The target is an ArsR family transcriptional regulator from Pseudomonadota.

Target sequence: MPDYNQHMAGHRRLNILNLLDNALVYTLNEVDVKAQLAALGQNVSTDTLRGDLQWLHEQGLVYAKHEAGIWVTTLTSRGGDVRMGLSEVPGVARPEPK

Starting binder sequence: MEEKLEELIKEAEKNGESPFKISQYKTAFLALKIGPFSVERLERMIESVKKYGSNPVLKAQIELLEEKIKELQ

The two are predicted to dock like this:
């Protein structure tokens, strides 16, 4: 279902931003992002993950660069704001209240 | 400084640091080579390293980030 897939993608993208926030220098390679998403129950293909990383890059929420056959992704300040709920971007789920 | 960092990462690996932490050390080193390159982003990265912990690998990471800031100034 398109709406279901867009909803699930929104949560996956929020999870990616949170993973980057907890990473050393706010940066992960795609292998580590994929593994951590799988640990959260979000098993996705490499193509799907790369699509999310490129989309997040286009929104200014991450800086993603393909280097030597692997994507390396760094959280931007704007991506940090979005994961905290200080800003909203359509296509990224809102963080849950604590 | 790069040679020192590589040796410290190898020592951390020998001392049983988790594969994930070793991957993060290596990825942080790579991030310094391919971006980001603003002073503000490099300062955020230093704050991240300090938040992450305090050990010889992380200290060397901070020194490399400070060197990159000097190159931009």
């Amino acid at each position: 279902m398109p709406d279901y897939n867009q909803h699930m993608a929104g949560h996956r993208r929020l999870n990616i931003l949170n993973l980057l926030d907890n990473a050393l220098v706010y940066t992960l390679n795609e292998v580590d992002v994929k593994a951590q998403l799988a640990a959260l129950g979000q098993n996705v293909s490499t193509d799907t993950l790369r699509g999310d990383l490129q989309w997040l890059h286009e929104q200014g929420l991450v800086y993603a660069k393909h280097e030597a056959g692997i994507w390396v992704t760094t959280l931007t300040s704007r991506g940090g704001d979005v994961r905290m709920g200080l800003s909203e971007v359509p296509g990224v789920a809102r963080p849950e209240p604590k | 400084m790069e040679e020192k960092l590589e040796e410290l990462i190898k020592e951390a690996e020998k001392n049983g640091e988790s594969p994930f932490k070793i991957s993060q050390y290596k990825t942080a080193f790579l991030a310094l080579k391919i971006g980001p390159f603003s002073v503000e982003r490099l300062e955020r990265m230093i704050e991240s390293v300090k938040k992450y912990g305090s050990n010889p690998v992380l200290k060397a990471q901070i020194e490399l980030l400070e060197e990159k800031i000097k190159e931009l100034q």

Nothing here is measured: every structure and every effect on binding is a model's prediction.

## Variant 1: Q24→S and S48→V

Q: With the starting binder as parent, what happens with Q24→S in helix 2 and S48→V in helix 3?

A: The modelled interface deteriorates sharply, and the parent stays. There, binder Q24 rests against target L24, while binder S48 touches target Y26 and hydrogen-bonds to the backbone of target V25. The variant cannot be placed reliably. Valine's lack of a hydroxyl may matter, but either mutation could be responsible.

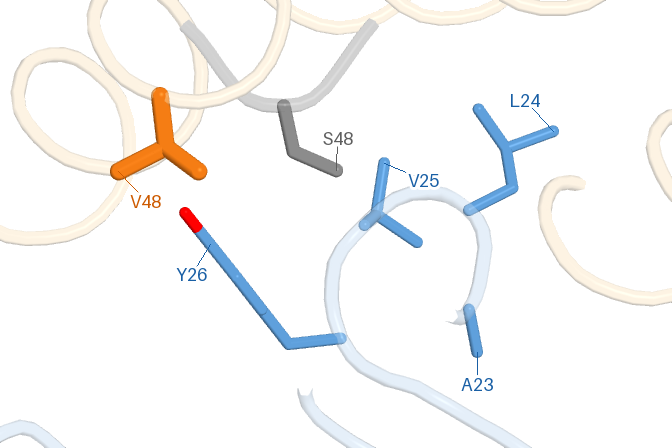
S48→V laid onto the parent's pose, with the old side chain gray, the new one orange, and target A23, L24, V25 and Y26 blue. The close-ups each come from a single predicted structure, whose polar contacts are dashed; the description keeps to bonds found in a majority of the models.

## Variant 2: Y25→W and R44→N

Q: What about Y25→W in helix 2 with R44→N in helix 3?

A: The pair is predicted to be harmless, but is not kept. Binder W25 only grazes target L24, where tyrosine sat closely, and binder Q24 loses that contact. Binder N44 still meets target Y26 and adds a backbone hydrogen bond to it, so gains may offset losses.

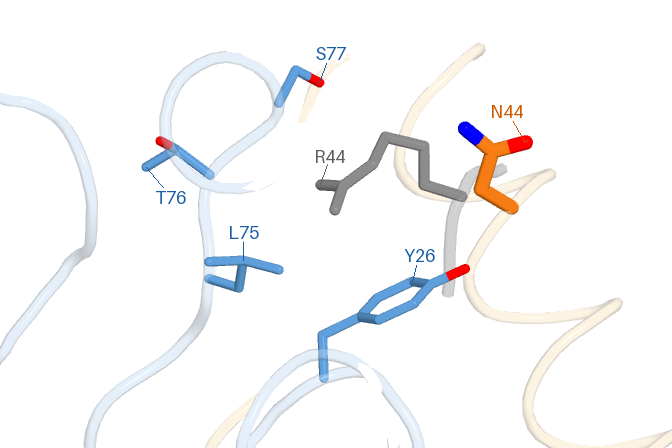
R44→N beside target Y26, L75, T76 and S77.

## Variant 3: F20→R

Q: Does it matter if F20→R trades a ring for a charge in helix 2?

A: The calculation is indifferent, and the parent stays. Binder F20 lies against target L28, D32 and Q36, whereas arginine finds no lasting partner, even in the acidic D32. The ring's contacts appear dispensable.

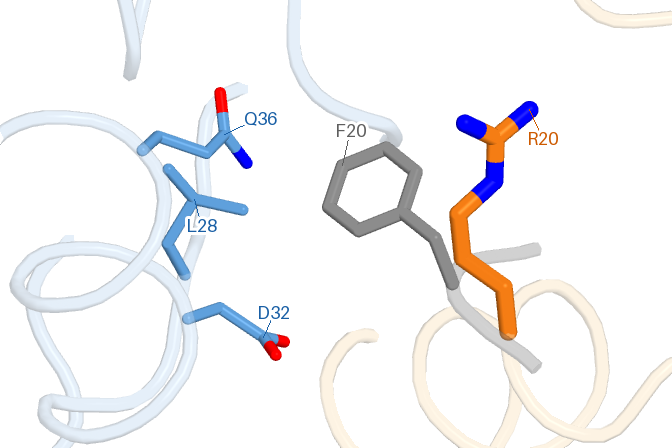
F20→R near target L28, D32 and Q36.

## Variant 4: V49→A and Y52→W

Q: In helix 3, V49→A shrinks one side chain and Y52→W enlarges another. How does that fare?

A: It is predicted to be helpful, and becomes the parent. Binder Y52 touched target L24; the broader tryptophan also covers target A23 and hydrogen-bonds to the backbone of target N22. Binder A49 largely withdraws from target L24. Alanine may make room for the larger ring, though neither mutation is tested alone.

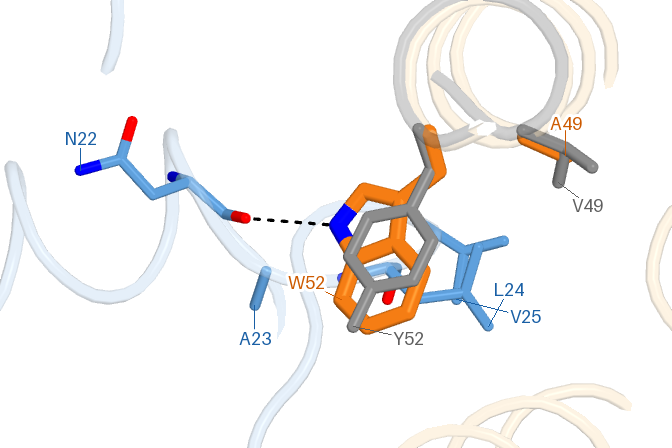
Y52→W and V49→A with target N22, A23, L24 and V25.

## Variant 5: M45→V and W52→V

Q: What if helix 3 takes two valines, M45→V and W52→V?

A: The calculation strongly disfavors this variant, which is dropped. In the parent, binder M45 meets target V25 and binder W52 spans target N22 to L24; now no trustworthy placement emerges. Valine is short and suits helices poorly, so lost reach or a disturbed helix could be the cause.

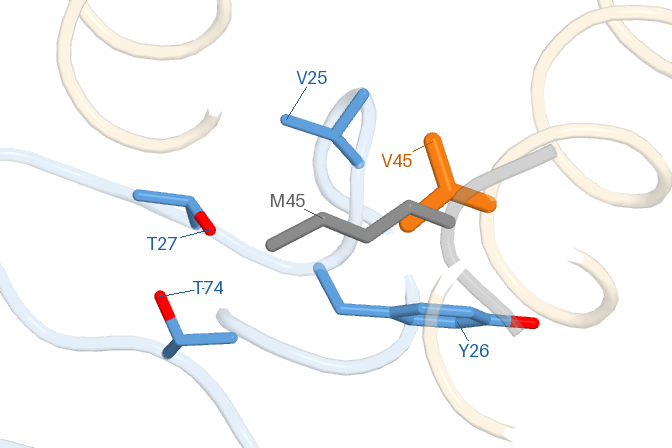
M45→V near target V25, Y26, T27 and T74.

## Variant 6: A49→V and L58→I

Q: Suppose A49→V restores the original valine, alongside L58→I in helix 4?

A: The result is a poorer predicted binder, so the parent stays. Binder V49 regains target L24, while I58 mostly loses leucine's contact with it. Binder S48 and W52 also lose their hydrogen bonds to the backbone of target V25 and N22, respectively. Altered packing may shift helix 3 against this target loop.

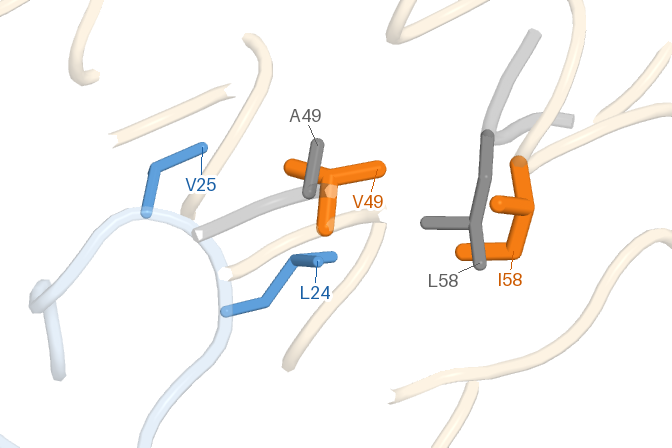
A49→V and L58→I beside target L24 and V25.

## Variant 7: R44→K and S48→K

Q: How do two lysines in helix 3, R44→K and S48→K, perform?

A: They are predicted to be harmful and are discarded. Binder K44 keeps target Y26 but lacks arginine's hydrogen bond to target S77. Binder K48 bonds to the backbone of target D21, replacing serine's bonds to the backbone of target A23 and V25. A long, flexible link may be a poor substitute for those short ones.

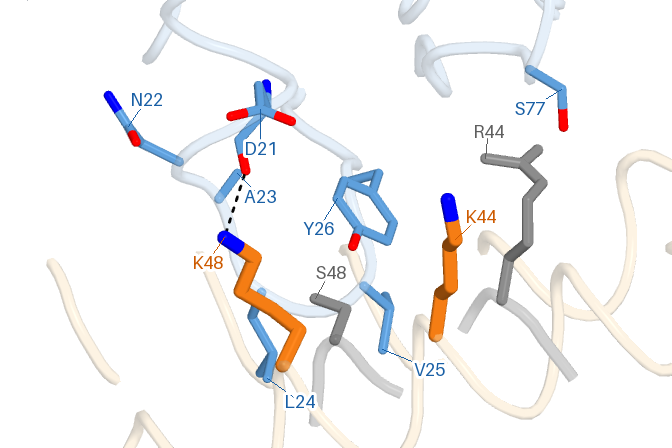
S48→K and R44→K with target D21 through Y26 and S77.

## Variant 8: M45→Y

Q: What does an aromatic ring do in helix 3, through M45→Y?

A: It is predicted to be tolerated, without gain, and methionine stays. Tyrosine keeps the contact with target V25 and extends to target Y26 and T74. There seems to be room here, but touching more residues need not improve a design.

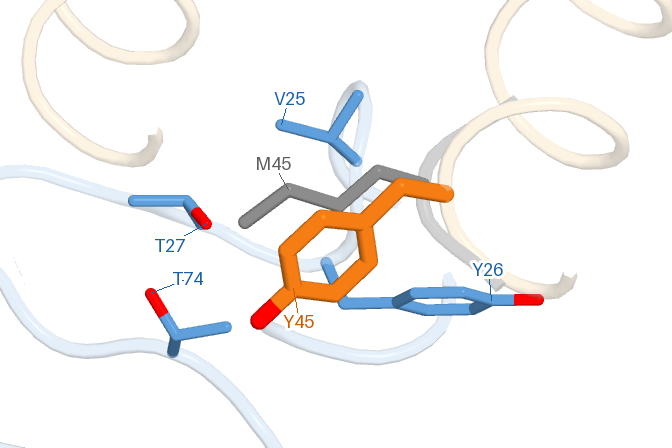
M45→Y beside target V25, Y26, T27 and T74.

## Variant 9: T27→I and M45→Q

Q: T27→I makes the binder's helix 2 less polar, and M45→Q makes helix 3 more so. What follows?

A: The pair is predicted to be severely damaging and is dropped. Binder I27 still touches target T27 and L28, but cannot make threonine's hydrogen bond to target N29; binder S23 also loses its bond to target D32. Binder Q45 retains target V25. The lost bonds are a plausible cause, though an amide against that nonpolar valine may contribute.

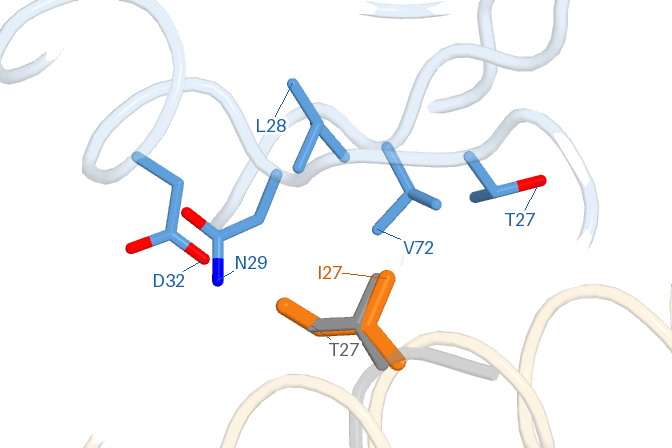
Binder T27→I among target T27, L28, N29, D32 and V72.

## Variant 10: G35→W and R41→F

Q: What comes of adding rings with G35→W in a binder loop and R41→F in helix 3?

A: The modelled interface holds level, and the parent stays. Binder W35 lies along target Y63, A64 and K65, but glycine's backbone hydrogen bond to Y63 disappears. Binder F41 meets target Y26 and T74, where arginine only brushed target Y63 and T74. The added packing may merely balance what is lost.

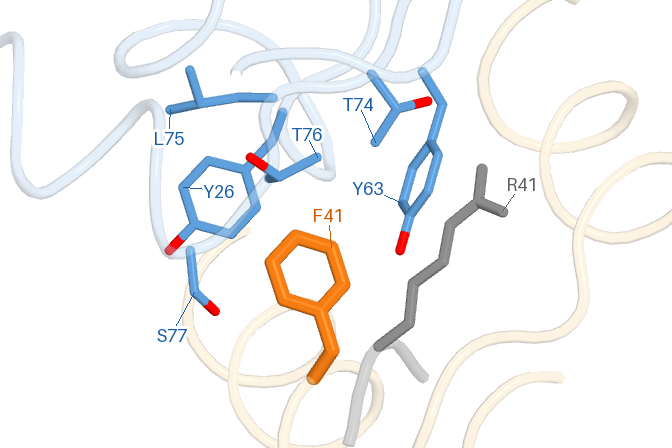
R41→F near target Y26, Y63 and T74 through S77.

## Variant 11: R41→Q

Q: And if that helix 3 position takes a neutral amide, R41→Q?

A: The modelled interface improves, giving a new parent. Where arginine made only glancing contact, glutamine hydrogen-bonds to the backbone of target L75. Binder F37 settles against target Y63 and T74, and binder I34 gains a backbone bond to target K65, although binder A28 and A31 lose some contact. The shorter polar side chain seems to seat this region against the target's strands.

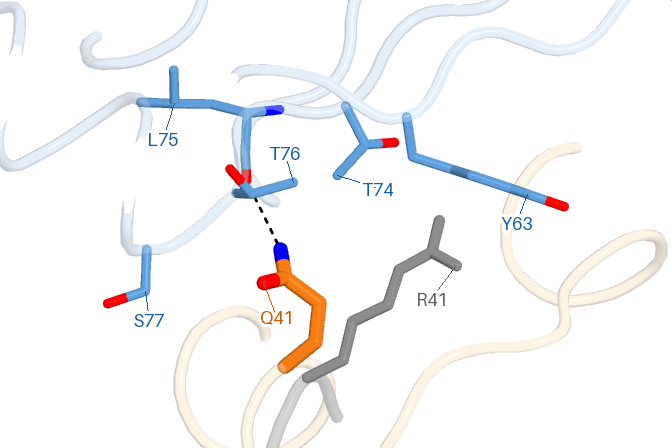
R41→Q with target Y63, T74, L75, T76 and S77.

## Variant 12: Q61→I and L65→I

Q: What do Q61→I and L65→I do in helix 4?

A: They are favored by the calculation and carried into the parent. Binder position 61 skims target L24 before, and target L24 and V25 after; position 65 remains at the fringe of target V25. Binder I34 loses its backbone bond to target K65. These contacts do not explain the gain.

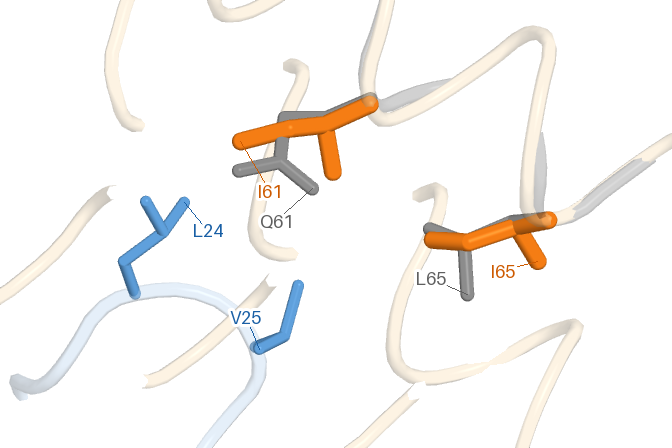
Q61→I and L65→I near target L24 and V25.

## Variant 13: Q24→L and F37→Y

Q: How about Q24→L in helix 2 with F37→Y in the following loop?

A: The mutations are predicted to be harmless, but are not adopted. Binder L24 touches target L24 as glutamine did. Binder Y37 keeps target Y63 and T74 and adds a hydrogen bond to T74, while binder W52 loses its bond to target N22, perhaps an even exchange.

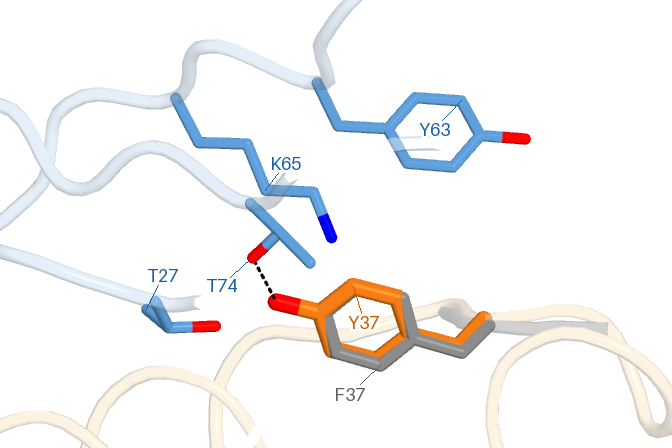
F37→Y among target T27, Y63, K65 and T74.

## Variant 14: Y25→Q and S48→Y

Q: What if Y25→Q removes a tyrosine from helix 2 while S48→Y adds one to helix 3?

A: This is a far poorer predicted binder, and the parent stays. Binder Q25 nearly loses target L24. Binder Y48 touches target Y26 but forfeits serine's bonds to the backbone of target A23 and V25. The ring is probably too bulky for that close approach, though the mutations' effects cannot be separated.

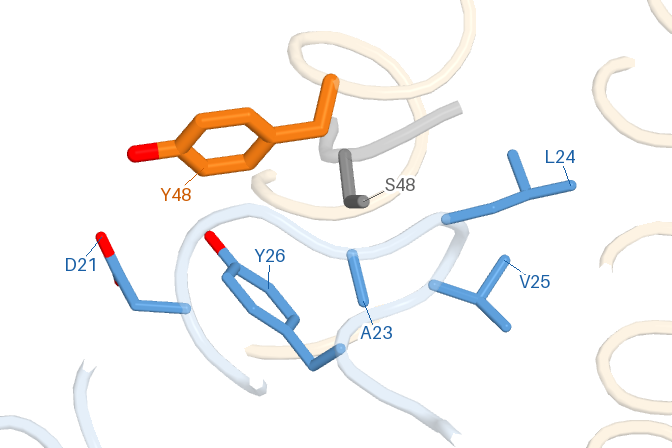
S48→Y beside target D21 and A23 through Y26.

## Variant 15: S48→L

Q: What does S48→L do alone in helix 3?

A: It is predicted to be very harmful and is rejected. Leucine retains target Y26, but the backbone bonds to target A23 and V25 vanish. Farther away, binder F37 and Q41 leave target Y63, and binder G35 loses its backbone bond to target K65. This single mutation suggests that serine's small size and hydroxyl help position the wider interface.

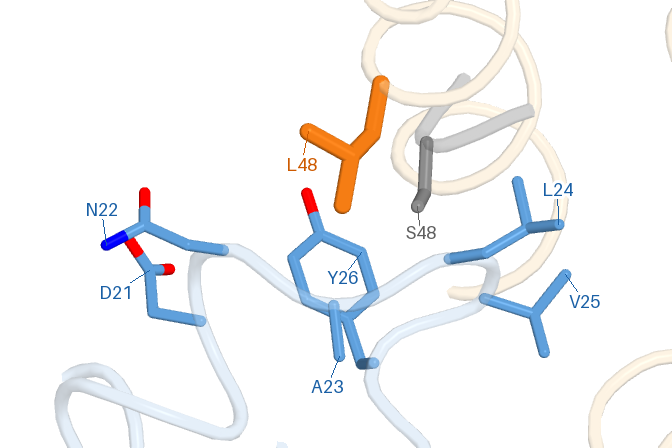
S48→L beside target D21 through Y26.

## Variant 16: E40→M

Q: Does removing a negative charge from helix 3 with E40→M change anything?

A: The mutation is predicted to be neutral and is not kept. Glutamate scarcely reaches target S77, and methionine has no consistent partner, suggesting a peripheral position.

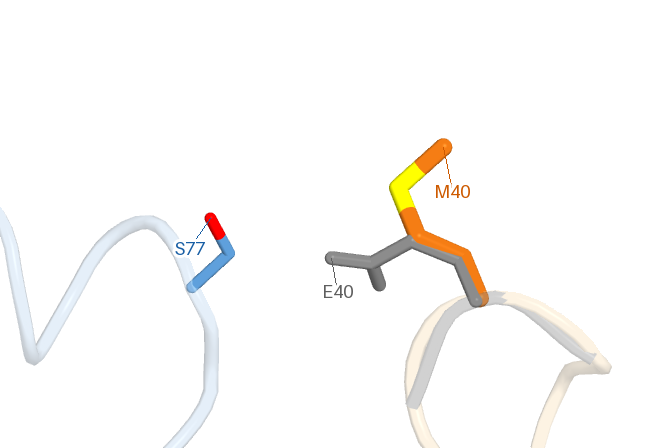
E40→M near target S77.

## Variant 17: Y25→H and L30→A

Q: How does helix 2 take the smaller side chains of Y25→H and L30→A?

A: The calculation disfavors them, and the parent stays. Binder H25 retreats from target L24, A30 loses leucine's faint contact with target E67 and V72, and binder I34 leaves target K65. Tryptophan at binder position 25 also retreated in a tolerated variant, so that loss alone may not explain the result.

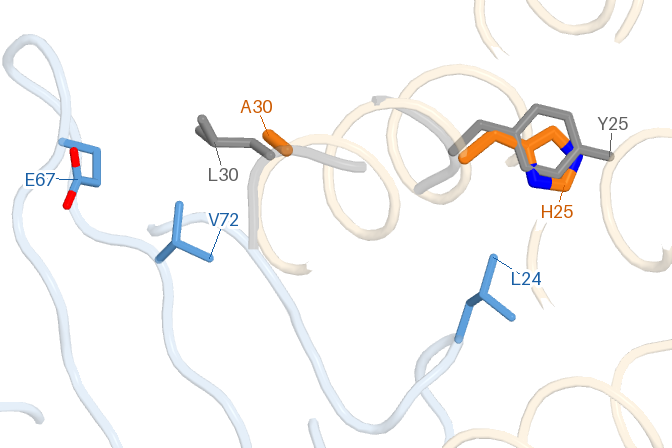
Y25→H and L30→A with target L24, E67 and V72.

## What this target wants

The best design is variant 12, a far better predicted binder than the start, carrying R41→Q, V49→A, Y52→W, Q61→I and L65→I.

Final binder sequence: MEEKLEELIKEAEKNGESPFKISQYKTAFLALKIGPFSVEQLERMIESAKKWGSNPVLKAIIELIEEKIKELQ

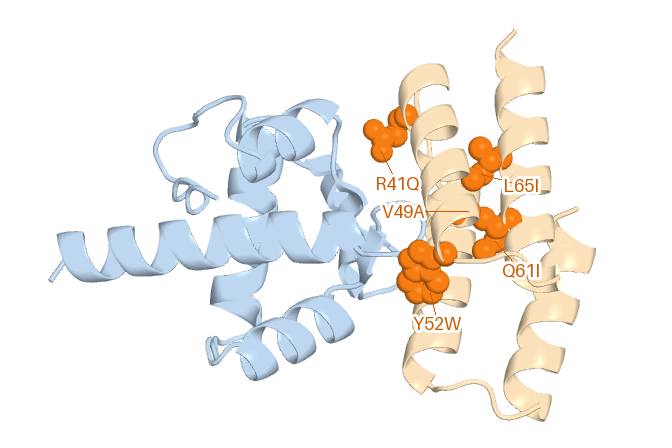
The final complex, with the target pale blue, the binder pale orange, and side chains that differ from the start as orange spheres.

The predictions favor a binder that hydrogen-bonds to the backbone of target N22 to V25 while covering target L24, V25 and Y26. Serine at binder position 48 is the clearest preference: every variant replacing it fares worse, though only leucine is tested alone. Around it, the large W52 is favored together with the small A49, while binder Q24, Y25, A28 and L58 surround target L24. Binder position 45 accepts methionine or tyrosine against target V25. Binder I61 and I65 are favored as a pair, for unclear reasons.

On one flank, the predictions favor keeping the small hydroxyl side chains of binder S23 and T27 facing target N29 and D32. On the other, they favor glutamine at binder position 41, bonded to the backbone of target L75, with a ring at binder position 37 against target Y63 and T74.

They argue against bulky or nonpolar replacements for binder S48 and, on evidence from paired mutations only, against valines at 45 and 52, losing the hydroxyl at 27, or shrinking Y25. Extra rings at binder positions 35, 41 and 45 bring more contact but no predicted gain.